Nanobody design against a molybdopterin synthase sulfur carrier subunit

The target is the molybdopterin synthase sulfur carrier subunit from Actinomyces, possibly a single domain of it.

Target sequence: MIALTLRYFAGAAEAAGRQEERLEVPAGTAVAALREQLAGRSTQMATTISICSLLVNSRSVPADSLQPLSEGDAVDILPPFAGG

Starting nanobody: EVQLLESGGGLVQPGGSLRLSCAASGRSINLIYMAWFRQAPGKERELVSEIYLGGYIYYADSVKGRFTISRDNSKNTLYLQMNSLKPEDTAVYYCNALSLEGGYLYEYWGQGTLVTVSS

The site spans the target's strand residues Arg7, Phe9, Leu55, Asp76 and Leu78, Ala10 and helical Glu14, Gln19, the Asn57–Ser60 loop and the Pro79–Gly84 tail. Numbering is sequential along each chain, not by an antibody scheme. All structures and binding effects here come from calculation rather than experiment. Each candidate makes one change to the current lead, initially the starting nanobody.

Problem: The binder's Leu105, in CDR3, packs against target Leu55, Ser58 and Asp76 and makes a backbone hydrogen bond with Ser58. What does Leu105→Tyr do?

Solution: Predicted affinity decreases sharply. No reliable bound arrangement emerges, perhaps because the ring is too bulky for this spot.

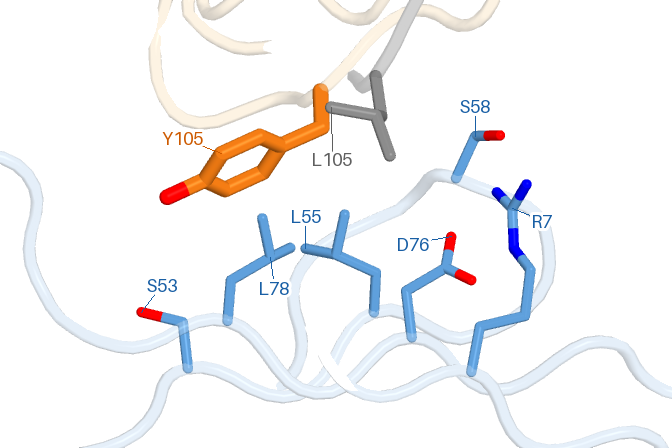
Leu105→Tyr near target Leu55, Ser58 and Asp76, with the old side chain gray, the new one orange and target residues blue. The close-ups each come from a single predicted structure, whose polar contacts are dashed; the text counts only contacts that most of the models share.

Problem: Binder Tyr52, in CDR2, touches target Phe9, Ala10, Pro79 and Phe81 and hydrogen-bonds to the Pro79 backbone. How does Tyr52→Phe fare?

Solution: It comes out behind in the prediction. The ring keeps its other neighbors but loses Phe9 and the hydrogen bond, suggesting that the hydroxyl anchors it.

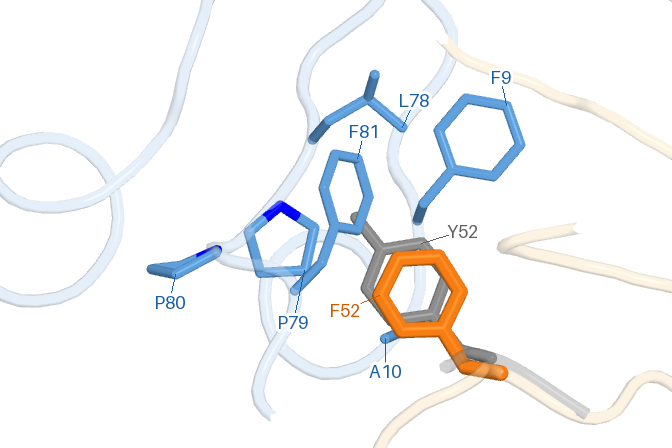
Tyr52→Phe with target Phe9, Ala10, Pro79 and Phe81.

Problem: Binder Leu105 lies against target Leu55, Ser58 and Asp76. What follows from Leu105→Arg?

Solution: Predicted binding is reduced. Arginine retains those contacts and adds a salt bridge to Asp76, but sits close to the target's Arg7. Repulsion between the positive charges may outweigh the gain.

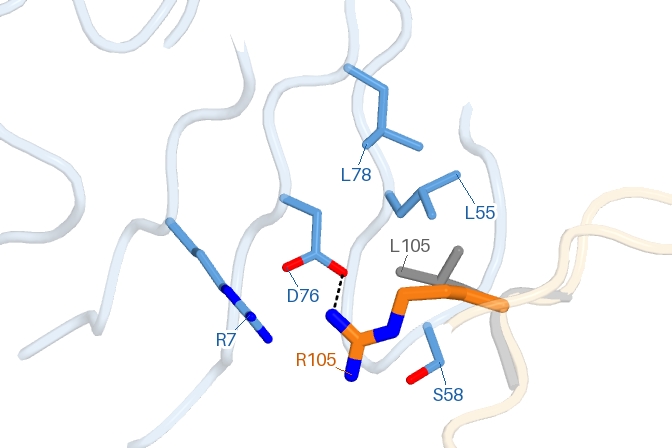
Leu105→Arg with target Arg7, Leu55, Ser58 and Asp76.

Problem: Binder Leu53, in CDR2, rests on target Phe81. What is the effect of Leu53→Asp?

Solution: Predicted affinity increases, and this candidate becomes the current lead. Aspartate still touches Phe81 and adds hydrogen bonds to the backbone of target Ala82 and Gly83. It probably secures the tail through backbone groups that leucine's side chain cannot bond with.

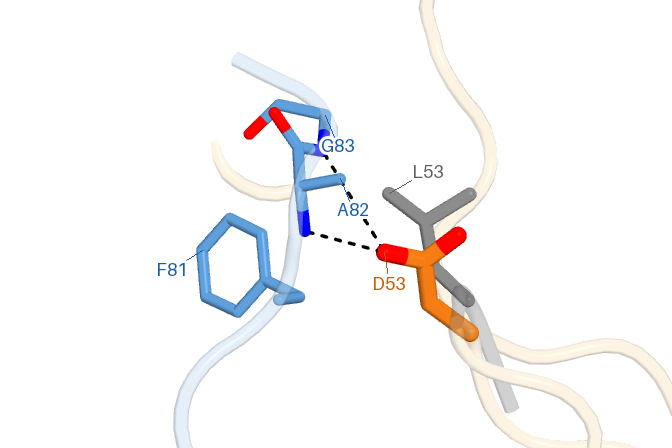
Leu53→Asp with target Phe81, Ala82 and Gly83.

Problem: In the lead, now carrying Asp53, CDR2 residue Tyr56 packs against target Ala10 and Glu14. How does Tyr56→Val compare?

Solution: It is strongly disfavored by the calculation. The complex cannot be modelled with confidence; valine may be too short to cover the same surface.

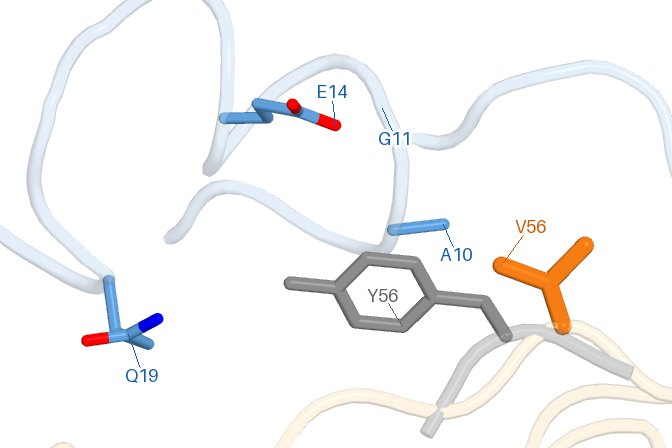
Tyr56→Val near target Ala10 and Glu14.

Problem: The backbone of binder Gly103, in CDR3, hydrogen-bonds to both the backbone and side chain of target Ser60. What happens with Gly103→Leu?

Solution: Predicted binding is greatly reduced. Leucine packs against Ser60 and keeps the bond between backbones, but the bond to the serine side chain disappears. The loop may need a shape that glycine adopts most easily.

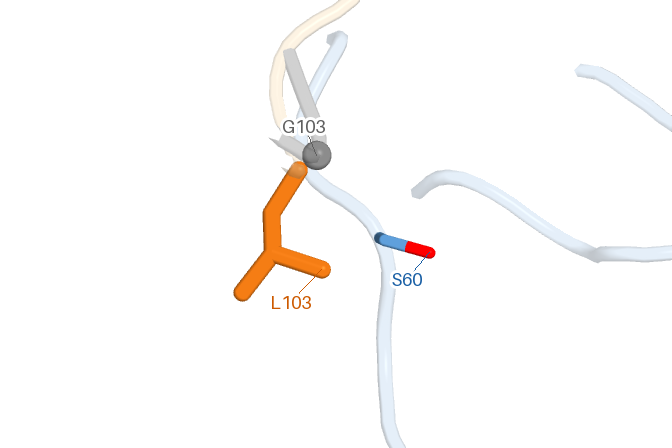
Gly103→Leu beside target Ser60.

Problem: Binder Glu50, in CDR2, only grazes target Gln19. What does Glu50→Leu bring?

Solution: The candidate comes out far behind in the prediction, with no dependable placement on the target. So faint a contact does not explain so large a loss.

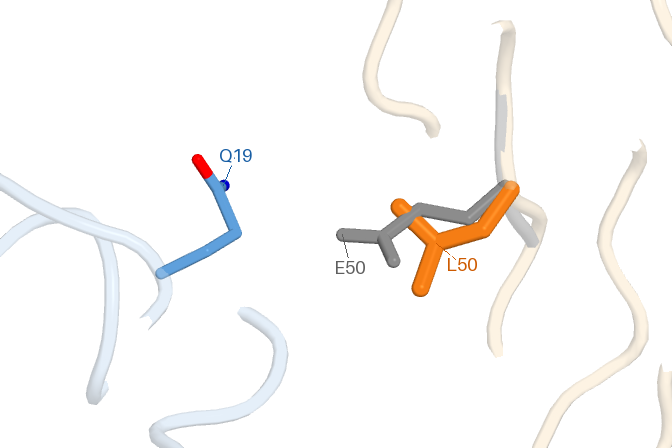
Glu50→Leu near target Gln19, with the variant overlaid on the earlier design's pose.

Problem: Binder Gly103 holds target Ser60 through backbone hydrogen bonds. How does Gly103→Thr fare?

Solution: Predicted affinity decreases steeply. Like leucine, threonine touches Ser60 and preserves the backbone pairing while losing the bond to its side chain. Being smaller and polar apparently does not help.

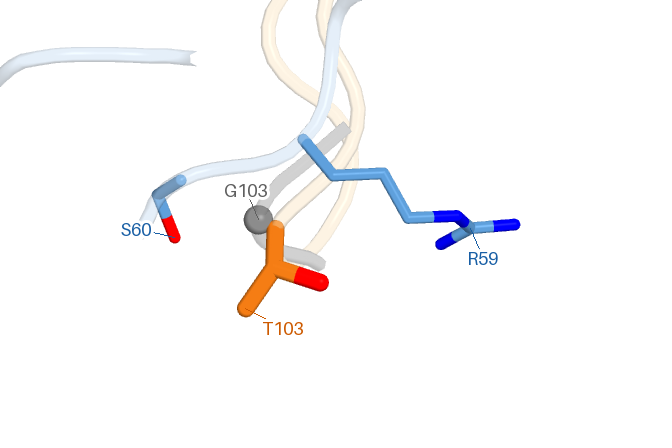
Gly103→Thr with target Arg59 and Ser60.

Problem: Binder Tyr56 covers target Ala10 and Glu14. What results from Tyr56→Lys?

Solution: The calculation strongly disfavors it. Lysine forms a salt bridge with Glu14 but gives up the packing. Binder Glu50 gains a hydrogen bond to target Gln19, binder Tyr52 leaves target Pro79 to bond with the Ala10 backbone, and binder Asp53 loses its bond to target Ala82. The ring probably helps seat all of CDR2.

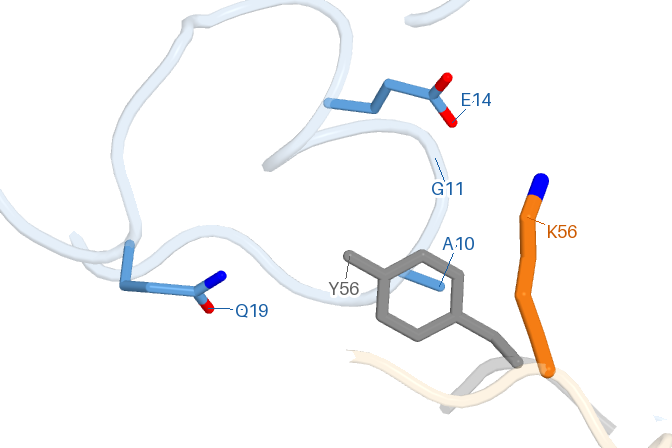
Tyr56→Lys with target Ala10, Glu14 and Gln19.

Problem: What does Gly103→Ala do, where the binder's backbone bonds to target Ser60?

Solution: Predicted binding is much reduced, and the binder's placement becomes uncertain. Even a methyl group is poorly tolerated, supporting the idea that the loop depends on glycine's backbone freedom.

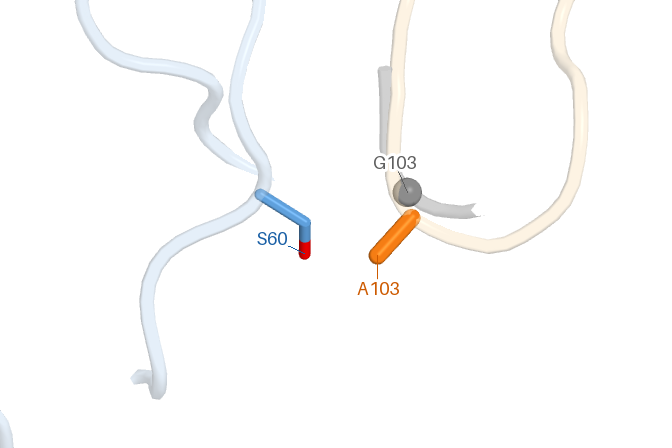
Gly103→Ala beside target Ser60.

Problem: How does Tyr56→Leu alter the binder, given tyrosine's packing on target Ala10 and Glu14?

Solution: It comes out well behind in the prediction. Leucine reaches Ala10 but not Glu14. Together with valine and lysine, this suggests that neither hydrophobicity nor complementary charge replaces the broad ring.

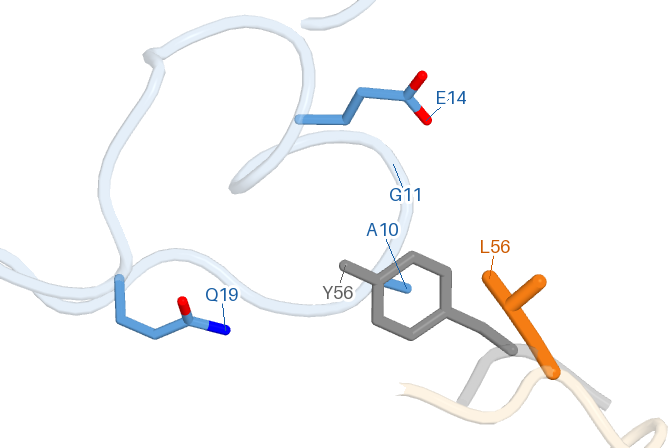
Tyr56→Leu with target Ala10 and Glu14.

Problem: Binder Asn30, in CDR1, touches target Gly83. What is the effect of Asn30→Asp?

Solution: Predicted binding is essentially unchanged, and the lead keeps Asn30. Aspartate makes no persistent contact with the target, so the original contact probably contributes little.

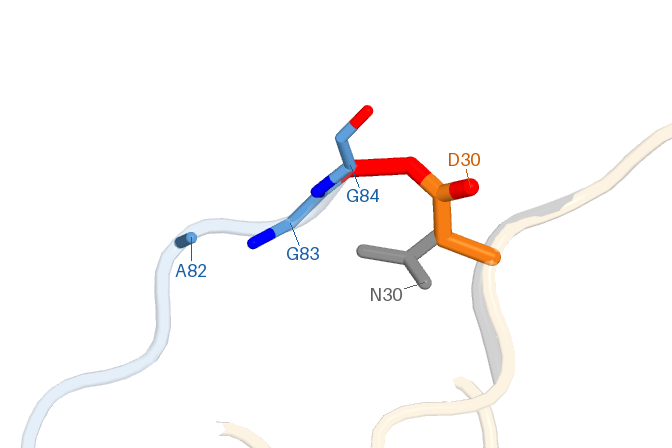
Asn30→Asp near target Ala82, Gly83 and Gly84.

Problem: Binder Leu98, in CDR3, sits against target Phe9. What follows from Leu98→Glu?

Solution: Predicted affinity decreases greatly, and no convincing complex is found. A likely cause is the cost of burying a carboxylate against a nonpolar ring.

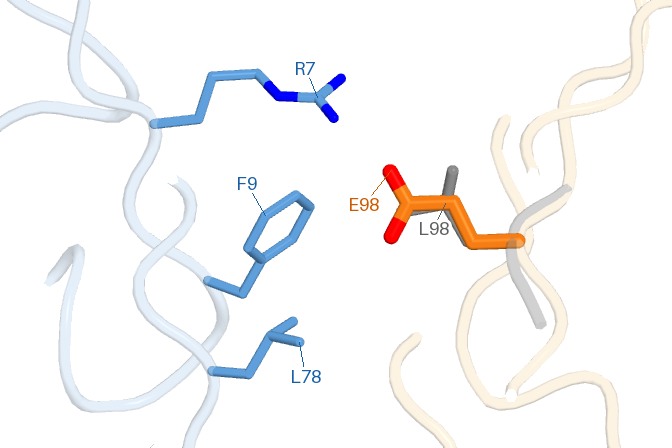
Leu98→Glu near target Arg7, Phe9 and Leu78, with the variant overlaid on the earlier design's pose.

Problem: Binder Tyr58, in CDR2, packs against target Gln19. How does Tyr58→Asn compare?

Solution: It is heavily disfavored by the calculation, leaving the bound arrangement in doubt. The ring may support this edge of the interface, though that contact alone hardly explains the size of the loss.

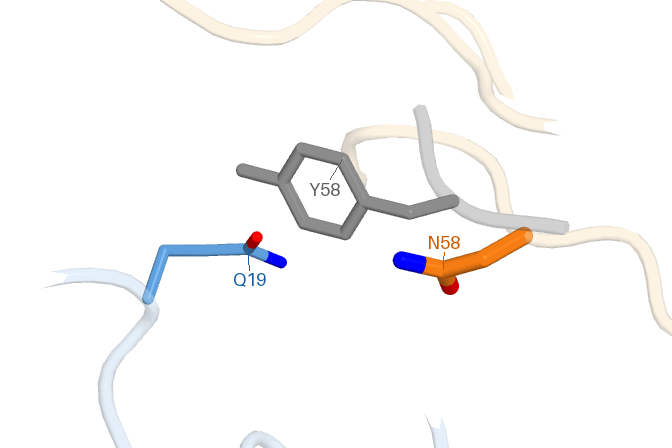
Tyr58→Asn near target Gln19.

Problem: In the current lead, Tyr52 touches target Phe9, Ala10 and Pro79 and bonds to the Pro79 backbone. What happens with Tyr52→Trp?

Solution: Predicted binding is sharply reduced. Tryptophan packs on target Phe9, Leu78 and Pro79, and binder Asp53 gains packing on target Ala82, but the Ala10 contact is gone. As with phenylalanine, the hydrogen bond is lost, and the extra bulk may worsen the fit.

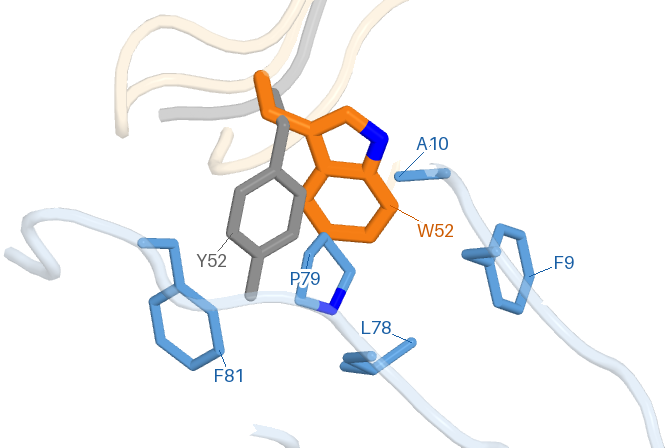
Tyr52→Trp with target Phe9, Ala10, Leu78 and Pro79, with the old binder overlaid on the new pose.

Problem: Binder Leu100, in CDR3, contacts target Phe81. What does Leu100→Phe do?

Solution: It comes out ahead in the prediction and becomes the current lead. Phenylalanine touches both Phe81 and Leu55 of the target, while binder Leu105 gains contact with target Leu78. The larger ring probably fills this hydrophobic patch more completely.

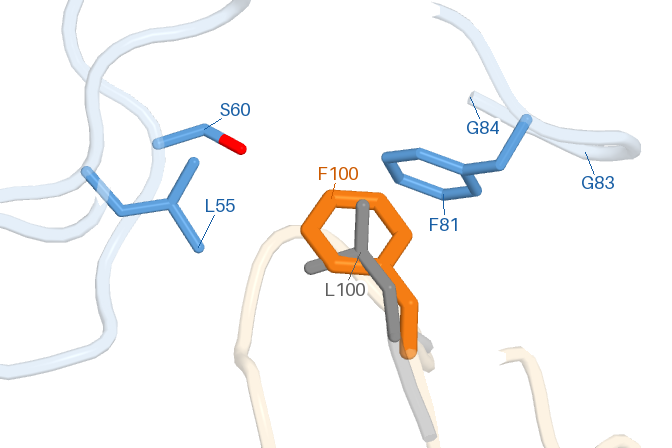
Leu100→Phe with target Leu55 and Phe81.

The best design overall carries Leu53→Asp and Leu100→Phe. It comes out far ahead of the starting nanobody in the prediction, with a confidently modelled interface.

Final nanobody: EVQLLESGGGLVQPGGSLRLSCAASGRSINLIYMAWFRQAPGKERELVSEIYDGGYIYYADSVKGRFTISRDNSKNTLYLQMNSLKPEDTAVYYCNALSFEGGYLYEYWGQGTLVTVSS

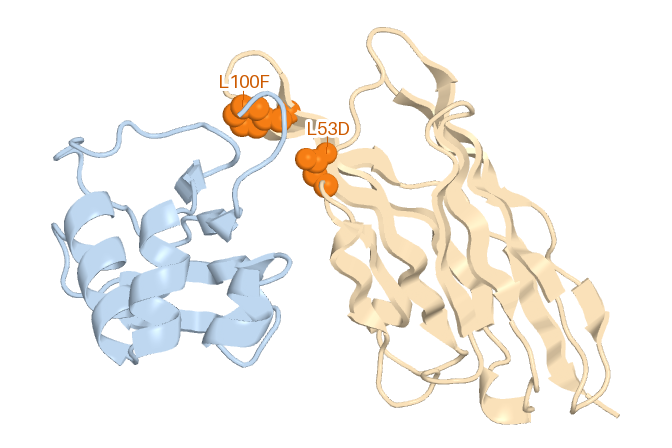
The final complex, with the target pale blue, the binder pale orange and the changed side chains, Asp53 and Phe100, as orange spheres.

Against this target, the predictions favor well-fitted nonpolar packing: binder Leu98 on target Phe9, Phe100 across target Leu55 and Phe81, and Leu105 among target Leu55, Ser58, Asp76 and Leu78. They also favor hydrogen bonds to the target's backbone, from the binder's Tyr52 hydroxyl to Pro79, Asp53 to Ala82, and Gly103 and Leu105 to Ser60 and Ser58. Binder Tyr56 is preferred over the alternatives tried against target Ala10 and Glu14, and Glu50 and Tyr58 are best kept. Binder Ile32, Tyr33, Leu47, Tyr104 and Glu107 also contact the target, the last by a salt bridge to Arg7, but their alternatives are untested.

The predictions argue against a side chain at binder position 103, larger rings at 52 or 105, negative charge against target Phe9, positive charge beside target Arg7, and trading good packing for a salt bridge.